# Substitutions in a minibinder against an Xre family regulator

Our target is a bacterial DNA-binding transcriptional regulator of the Xre family.

Target sequence: MGMRYYKLFDQINRKGMKKTDLLEIISGPTLAKLSKGETVKTDILCKICCYLKLQPGDIMEYVEEGDS

Starting binder sequence: SNLSEDEGFDVLVELVDKYVPSERDQDAIYRAWAYGARKRRYLSDVALAFHNGDRRGLRRAIRDYIRAFGEREPASRGLLVILAQL

Modelled complex:
């Protein structure tokens, strides 16, 4: 449950980029958090949106699951 | 290989997460890995241009590597030898 960033990495892949290209604008630990689906601050999301020329809805979605 | 570059990064994250508490050291590992991965991508472009018989593309791919990593980098020195033969 929580914010998912598969849309971000899909966008990166469509642009012919790799996850680690984001190291130009964010730290390695922050990139690792994104890759693991862990929480990042909204200023990080702003940097990514600015860099990729995308909106938040293009790079993330909230997923709620009924857990078992 | 069976792992894409991004899949390899995810495996590296698992390793780093388990053993490396310092964020400074984590950052250094990720940047070193990215640097190596970037080198491999450029060298793959060189190999592909050669395989395809694309002489102009081969010269361009070699120059792109040297521009990215510098003339003193060990592989750049070898690539300069190749470029001189073209």
């Amino acid at each position: 449950m929580g914010m998912r960033y598969y849309k971000l990495f899909d966008q990166i892949n469509r642009k012919g980029m790799k996850k680690t290209d984001l190291l130009e604008i964010i730290s390695g630990p922050t990139l690792a958090k994104l890759s693991k689906g862990e929480t990042v601050k909204t200023d990080i999301l702003c940097k990514i949106c600015c860099y990729l020329k995308l909106q938040p809805g293009d790079i993330m979605e909230y997923v709620e699951e009924g857990d078992s | 290989s069976n792992l894409s570059e991004d899949e390899g990064f995810d495996v590296l994250v698992e390793l780093v997460d388990k053993y490396v508490p310092s964020e400074r050291d984590q950052d250094a590992i990720y940047r070193a890995w990215a640097y190596g991965a970037r080198k491999r991508r450029y060298l793959s472009d060189v190999a592909l241009a050669f395989h395809n018989g694309d002489r102009r593309g081969l010269r361009r791919a070699i120059r792109d590597y040297i521009r990215a990593f510098g003339e003193r980098e060990p592989a750049s020195r070898g690539l300069l030898v190749i470029l001189a033969q073209l």

Every complex we look at is a computed model, and every binding outcome is a prediction drawn from those models, not a measurement.

## Trial 1: D6V+D17P

We begin with D6V+D17P, which is expected to be a stronger binder than the starting design. Both positions lie in the binder's first helix. Asp6 rests against target Lys19 and hydrogen bonds to its backbone, whereas valine makes no lasting contact. Asp17 forms a salt bridge with target Lys36, which proline only grazes. Elsewhere, binder Glu5 gains a salt bridge to target Lys18, and binder Arg41 stops leaning on that lysine.

These changes, mostly losses, do not readily explain the gain. The pair goes forward as our template, the running best on which each trial is built and judged.

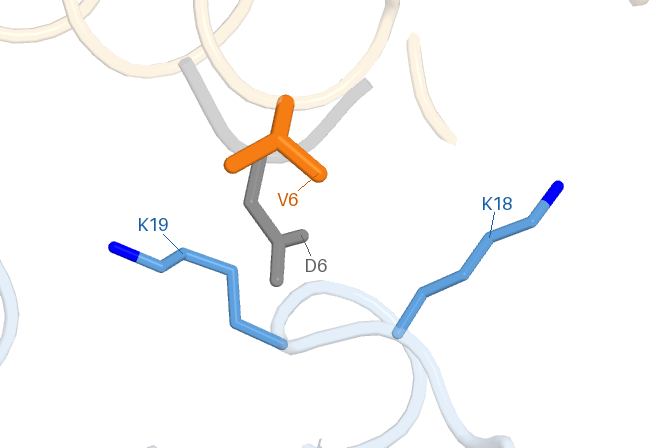
D6V beside target Lys18 and Lys19, with the old side chain in gray, the new one in orange and target residues in blue. Here and below, any dashes link polar atoms that lie close in one sampled model; the text follows the consensus of the predictions, so the two can differ.

## Trial 2: Y30F+D64R

With Y30F+D64R, predicted binding is about the same. In the binder's second helix, Tyr30 lies across target Gly28, Pro29 and Ala32. Phenylalanine still covers Gly28 and Ala32, while binder Gln26 settles against Pro29, which suggests that the hydroxyl is dispensable. Position 64, in the fourth helix, has no stable contact in either form. We keep the template.

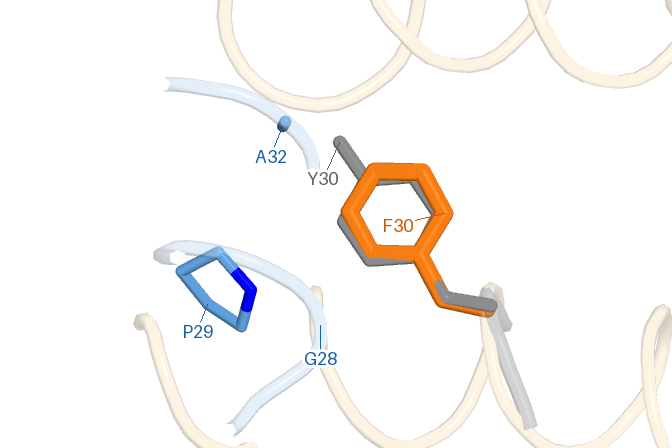
Y30F with target Gly28, Pro29 and Ala32.

## Trial 3: D27Y

Next comes D27Y, expected to be a far weaker binder. Asp27, in the binder's second helix, hydrogen bonds to the backbone of target Gly28 and sits against Pro29. With tyrosine, the model finds no reliable placement for the binder. A small carboxylate plausibly suits this exposed backbone, where a bulky ring would struggle to fit.

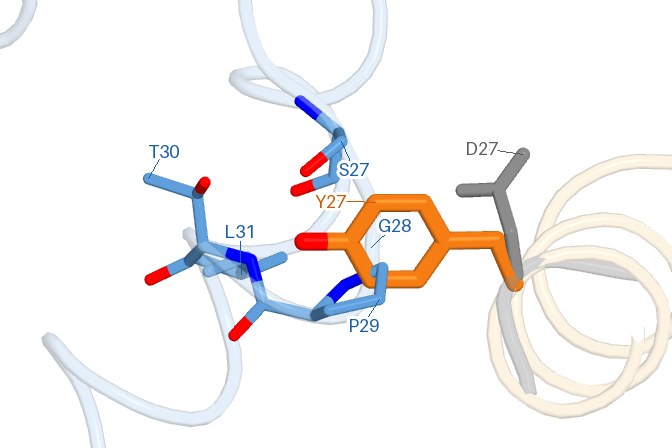
D27Y laid onto the template's pose, with target Ser27 through Leu31.

## Trial 4: D45R

D45R leaves expected binding essentially unchanged. Neither side chain at this position in the binder's third helix engages the target, which probably explains why even a charge reversal is tolerated. The substitution is not kept.

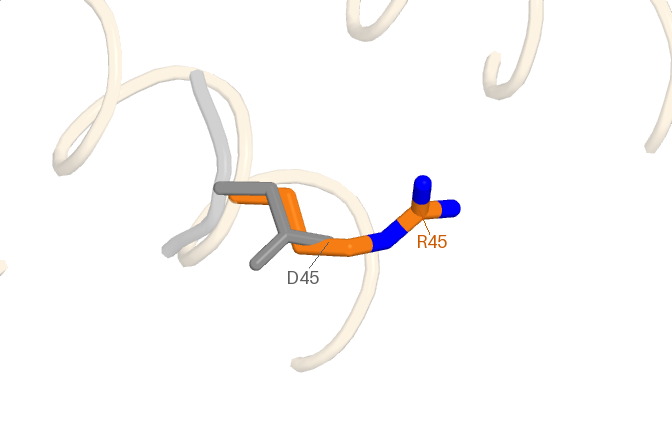
D45R, with no target residue near enough to draw.

## Trial 5: E5T

The E5T variant is expected to bind about as well as the template, which stays in place. Binder Glu5 gives up its salt bridge to target Lys18, and threonine makes no steady contact in return. In this template, at least, the bridge appears expendable.

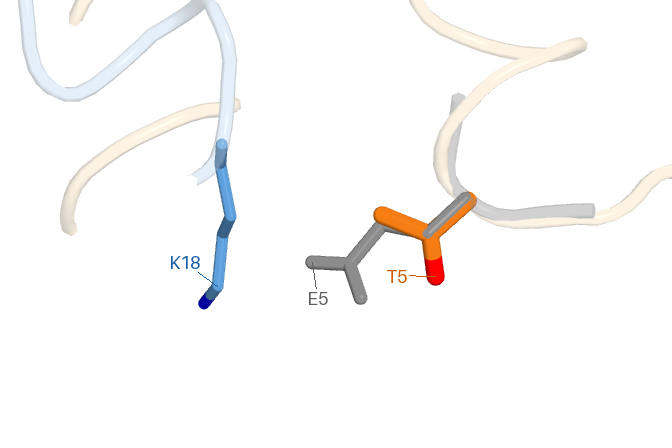
E5T near target Lys18.

## Trial 6: E5W+Y30L

From E5W+Y30L we expect a much weaker binder. In the template, Glu5 pairs with target Lys18, and Tyr30 covers target Gly28, Pro29 and Ala32. The variant has no trustworthy bound arrangement to compare. Leucine may cover that patch less well than a flat ring, or tryptophan may be too large, but we cannot separate the two.

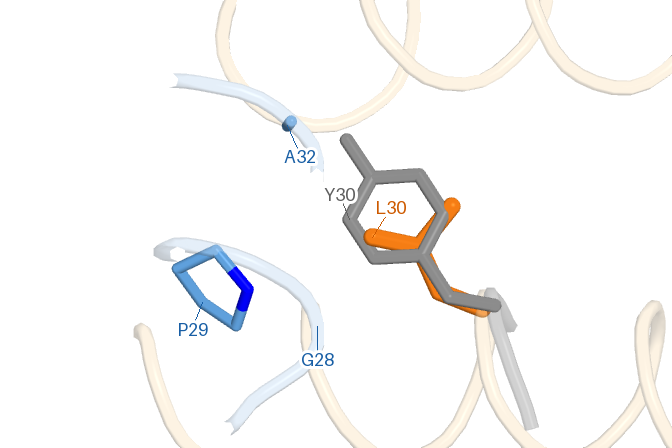
Y30L with target Gly28, Pro29 and Ala32.

## Trial 7: Q26F

Q26F is expected to give a far weaker binder. Gln26, in the binder's second helix, only brushes target Pro29, yet with phenylalanine the complex cannot be modeled with confidence. So light a contact does not explain so large a loss.

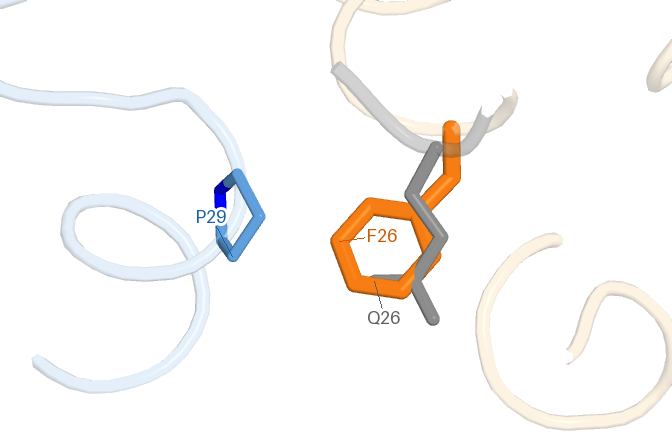
Q26F next to target Pro29.

## Trial 8: V13A

Now take V13A, which is expected to be a stronger binder. Val13, in the binder's first helix, sits against target Ala32. Alanine keeps that contact and adds a hydrogen bond from its own backbone to target Lys36, while binder Phe9 now reaches Ala32 too. The smaller side chain seems to let the helices settle closer together. This becomes the template.

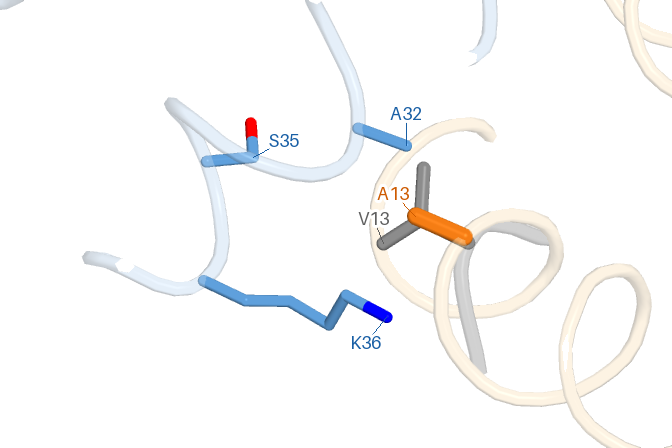
V13A with target Ala32, Ser35 and Lys36.

## Trial 9: Y35R

For Y35R, the expectation is a weaker binder. Tyr35, in the binder's second helix, leans on target Leu23, and arginine finds no lasting partner. Binder Asp10 also loses its hydrogen bond to target Ser35. New contacts from binder Phe9, Glu14 and Trp33, to target Ser35, Lys36 and Thr20 respectively, apparently do not compensate. A ring is probably a better neighbor for leucine than a charged group, and Tyr35 stays.

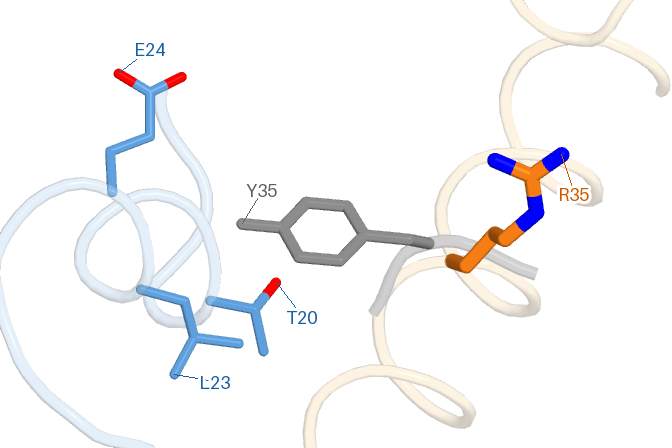
Y35R with target Thr20, Leu23 and Glu24.

## Trial 10: V6D

V6D restores the starting residue and is expected to make a stronger binder. Where binder Val6 merely skims target Lys19, aspartate nestles against it and hydrogen bonds to its backbone. A negative charge should also suit this lysine-bearing stretch. Looking back, the first trial may have succeeded despite its valine, although we have not seen D17P alone. The template now carries Asp6, Ala13 and Pro17.

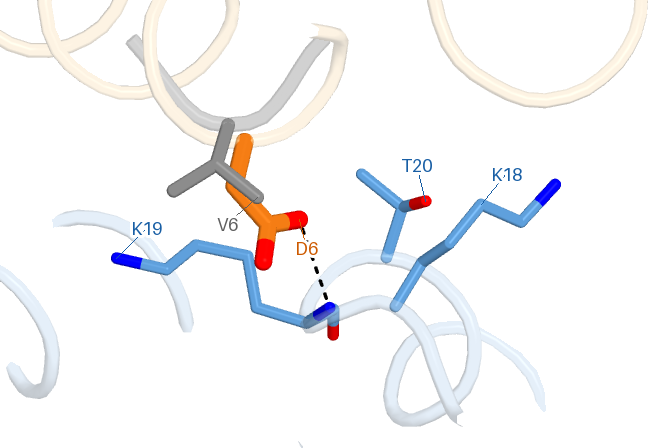
V6D with target Lys18, Lys19 and Thr20.

## Trial 11: Y30G+A34F

Y30G+A34F is expected to be a far weaker binder. The template's Tyr30 covers target Gly28, Pro29 and Ala32, and its Ala34, a helical turn along, meets target Thr20. The variant yields no dependable bound structure. Glycine removes the ring and can loosen a helix, while phenylalanine may crowd the threonine, so either could be responsible.

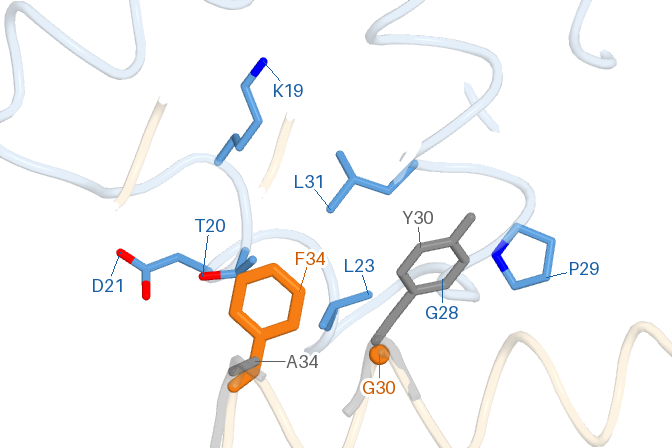
Y30G+A34F laid onto the template's pose, with target residues including Thr20, Leu23, Gly28 and Pro29.

## Trial 12: E5D+W33Y

With E5D+W33Y, we expect a much weaker binder. Binder Glu5 lies along target Lys18 and forms a salt bridge with it, and aspartate does neither. At binder position 33, tyrosine rests on target Thr20, which tryptophan hardly reaches. Binder Asp6 and Arg41 move against Lys18, and binder Tyr35 leaves target Leu23. This pair alone cannot tell us which substitution does the damage.

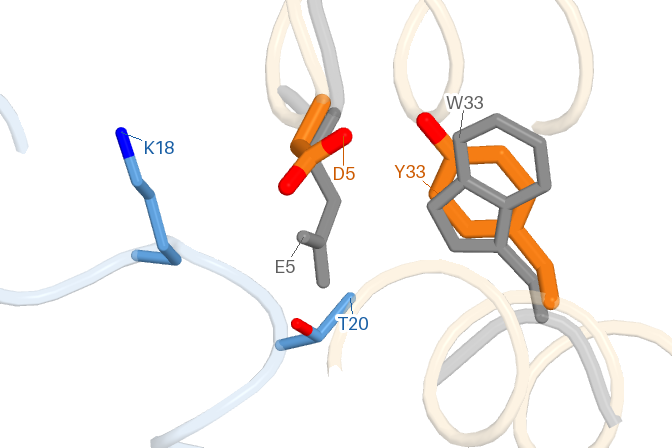
E5D+W33Y with target Lys18 and Thr20.

## Trial 13: E5Y+Y30V

The combination E5Y+Y30V is expected to bind far more weakly. Binder Tyr5 lacks the salt bridge, but touches target Lys18 and Thr20 and hydrogen bonds to the threonine's backbone and side chain. Binder Val30 keeps target Gly28 and trades Pro29 and Ala32 for Leu23.

Although binder Phe9, Trp33 and Arg41 gain contacts, Asp6 lets go of target Lys19, and binder Glu23 leaves target Pro29. The new interactions seem to be a poor exchange for the old.

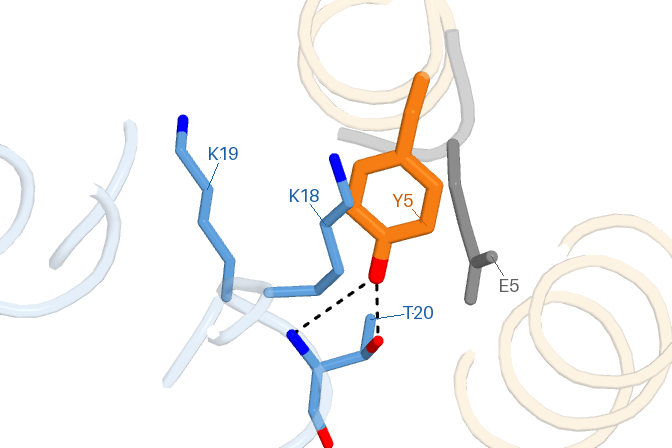
E5Y with target Lys18, Lys19 and Thr20.

## Trial 14: F9Y+R31K

F9Y+R31K gives what is expected to be a far weaker binder. Binder Phe9 sits among target Thr20, Leu31 and Ala32. Tyrosine exchanges Ala32 for Lys19 and hydrogen bonds to the backbone of target Gly28. Binder Arg31 lies on target Leu23 and bonds to the backbones of Leu23 and Ile26, whereas lysine scarcely reaches Leu23. Binder Tyr35 loses that leucine too.

Arginine's broad tip can bridge backbone carbonyls in a way lysine matches poorly. That is a plausible cause, but the added hydroxyl could also contribute.

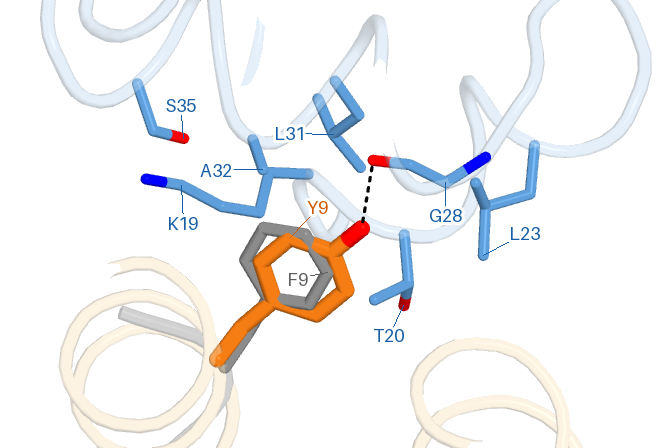
F9Y among target residues including Lys19, Thr20, Gly28, Leu31 and Ala32.

## Trial 15: R77Q

For R77Q, we expect no real change in binding. Position 77 is in the binder's fifth helix, and neither arginine nor glutamine holds a contact with the target. The template stands.

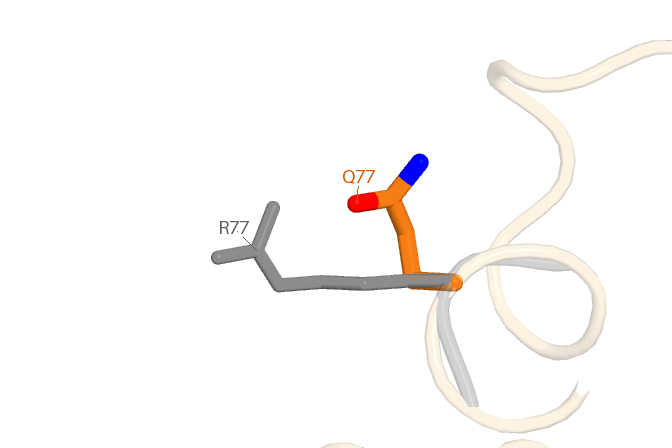
R77Q, with no target residue within drawing range.

## Trial 16: E5D

On its own, E5D is expected to be a far weaker binder. The shorter side chain loses both the packing and the salt bridge with target Lys18. Binder Asp6 and Arg41 close on that lysine, Arg41 pairs with target Asp21, and binder Tyr35 comes off target Leu23.

So E5D is enough to account for trial 12. But recall that threonine loses the same bridge harmlessly in an earlier template. The cost may therefore come from the wider rearrangement, or depend on the residues now at binder positions 6 and 13.

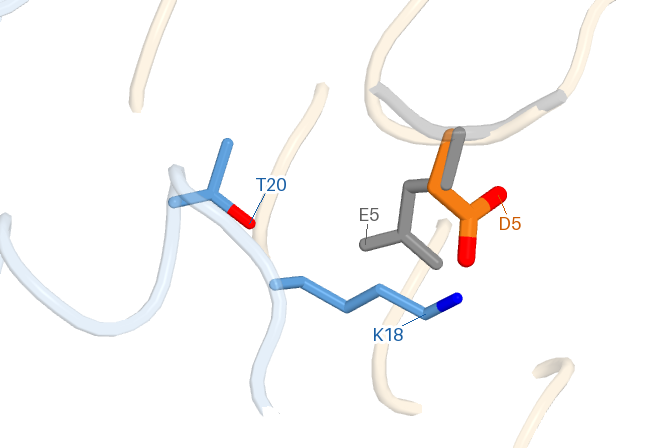
E5D with target Lys18 and Thr20.

## Trial 17: Q26R

Turning to Q26R, we expect a much weaker binder. Arginine, like glutamine, only grazes target Pro29. The losses appear over in the binder's first helix: the Glu5 salt bridge to target Lys18, and the hydrogen bonds from Asp10 to target Ser35 and from Ala13 to target Lys36. Binder Trp33 and Arg41 gain contacts with target Thr20 and Lys18. The whole binder may be shifting, though the local contact does not show why.

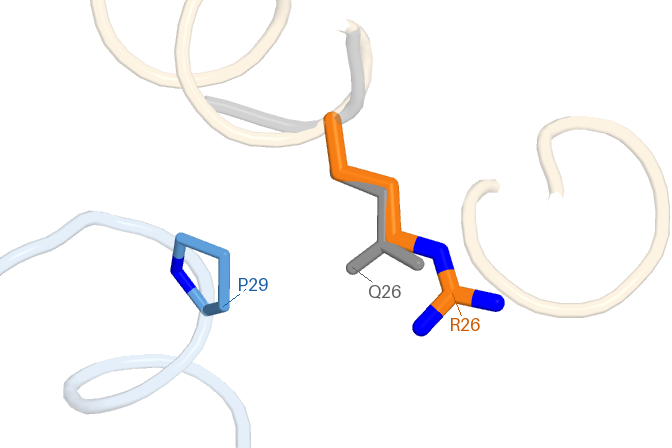
Q26R next to target Pro29.

## Trial 18: E5D+Y30F

E5D+Y30F is expected to be a far weaker binder. Binder Phe30 preserves the tyrosine's contacts with target Gly28, Pro29 and Ala32. Binder Asp5 again loses target Lys18, as binder Arg41 moves onto it and Tyr35 leaves target Leu23. This resembles E5D alone, making aspartate the likely cause. Neither substitution is kept.

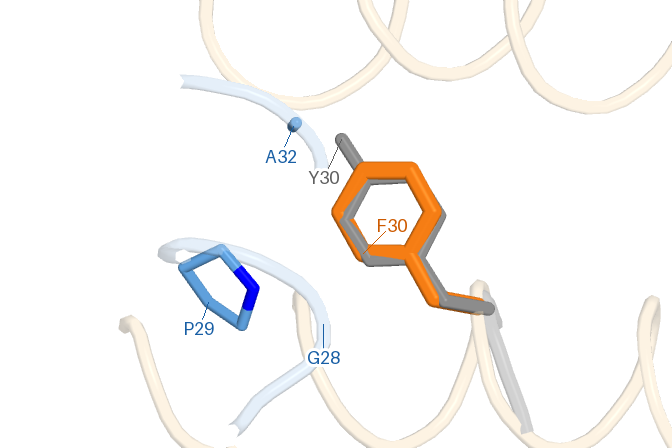
Y30F with target Gly28, Pro29 and Ala32.

## What this target wants from a binder

The best design is the template from trial 10, which differs from the start by V13A+D17P. It is expected to be a far stronger binder than the start, and its interface is modeled with confidence.

Final sequence: SNLSEDEGFDVLAELVPKYVPSERDQDAIYRAWAYGARKRRYLSDVALAFHNGDRRGLRRAIRDYIRAFGEREPASRGLLVILAQL

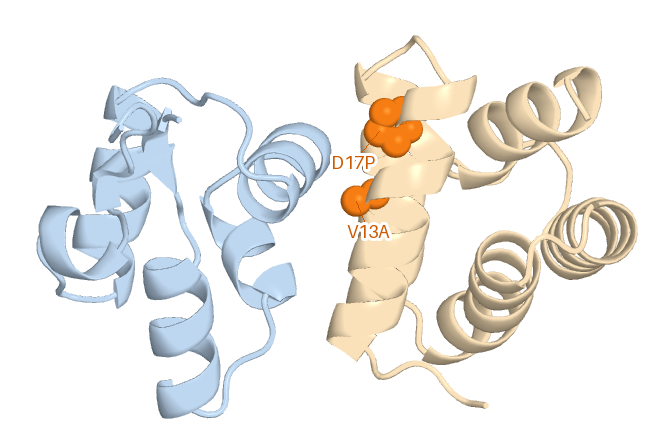
The final complex, with the target in pale blue, the binder in pale orange and side chains that differ from the start as orange spheres.

The predictions favor an interface carried by the binder's first two helices. In the first, they favor acidic side chains facing the target's lysines: Glu5 at Lys18, and Asp6 and Asp10 at Lys19. Binder Phe9 supplies a nonpolar ring, and a small Ala13 suits the approach to target Ala32 and Lys36. Pro17 is retained, though its own effect is never isolated.

In the second helix, they favor polar groups that reach the target's backbone, with Asp27 at target Gly28 and Arg31 at target Leu23 and Ile26. Around these sit an aromatic ring at position 30, either tyrosine or phenylalanine, a compact Ala34 against target Thr20, and Tyr35 against target Leu23. Support for binder positions 9, 30, 31 and 34 comes from paired substitutions, and Asp10 is never varied.

The predictions argue against aspartate at binder position 5, valine at 6, phenylalanine or arginine at 26, tyrosine at 27 and arginine at 35. Every variant lacking the ring at 30 also fares badly, while the charge changes away from the interface, at 45, 64 and 77, make little predicted difference.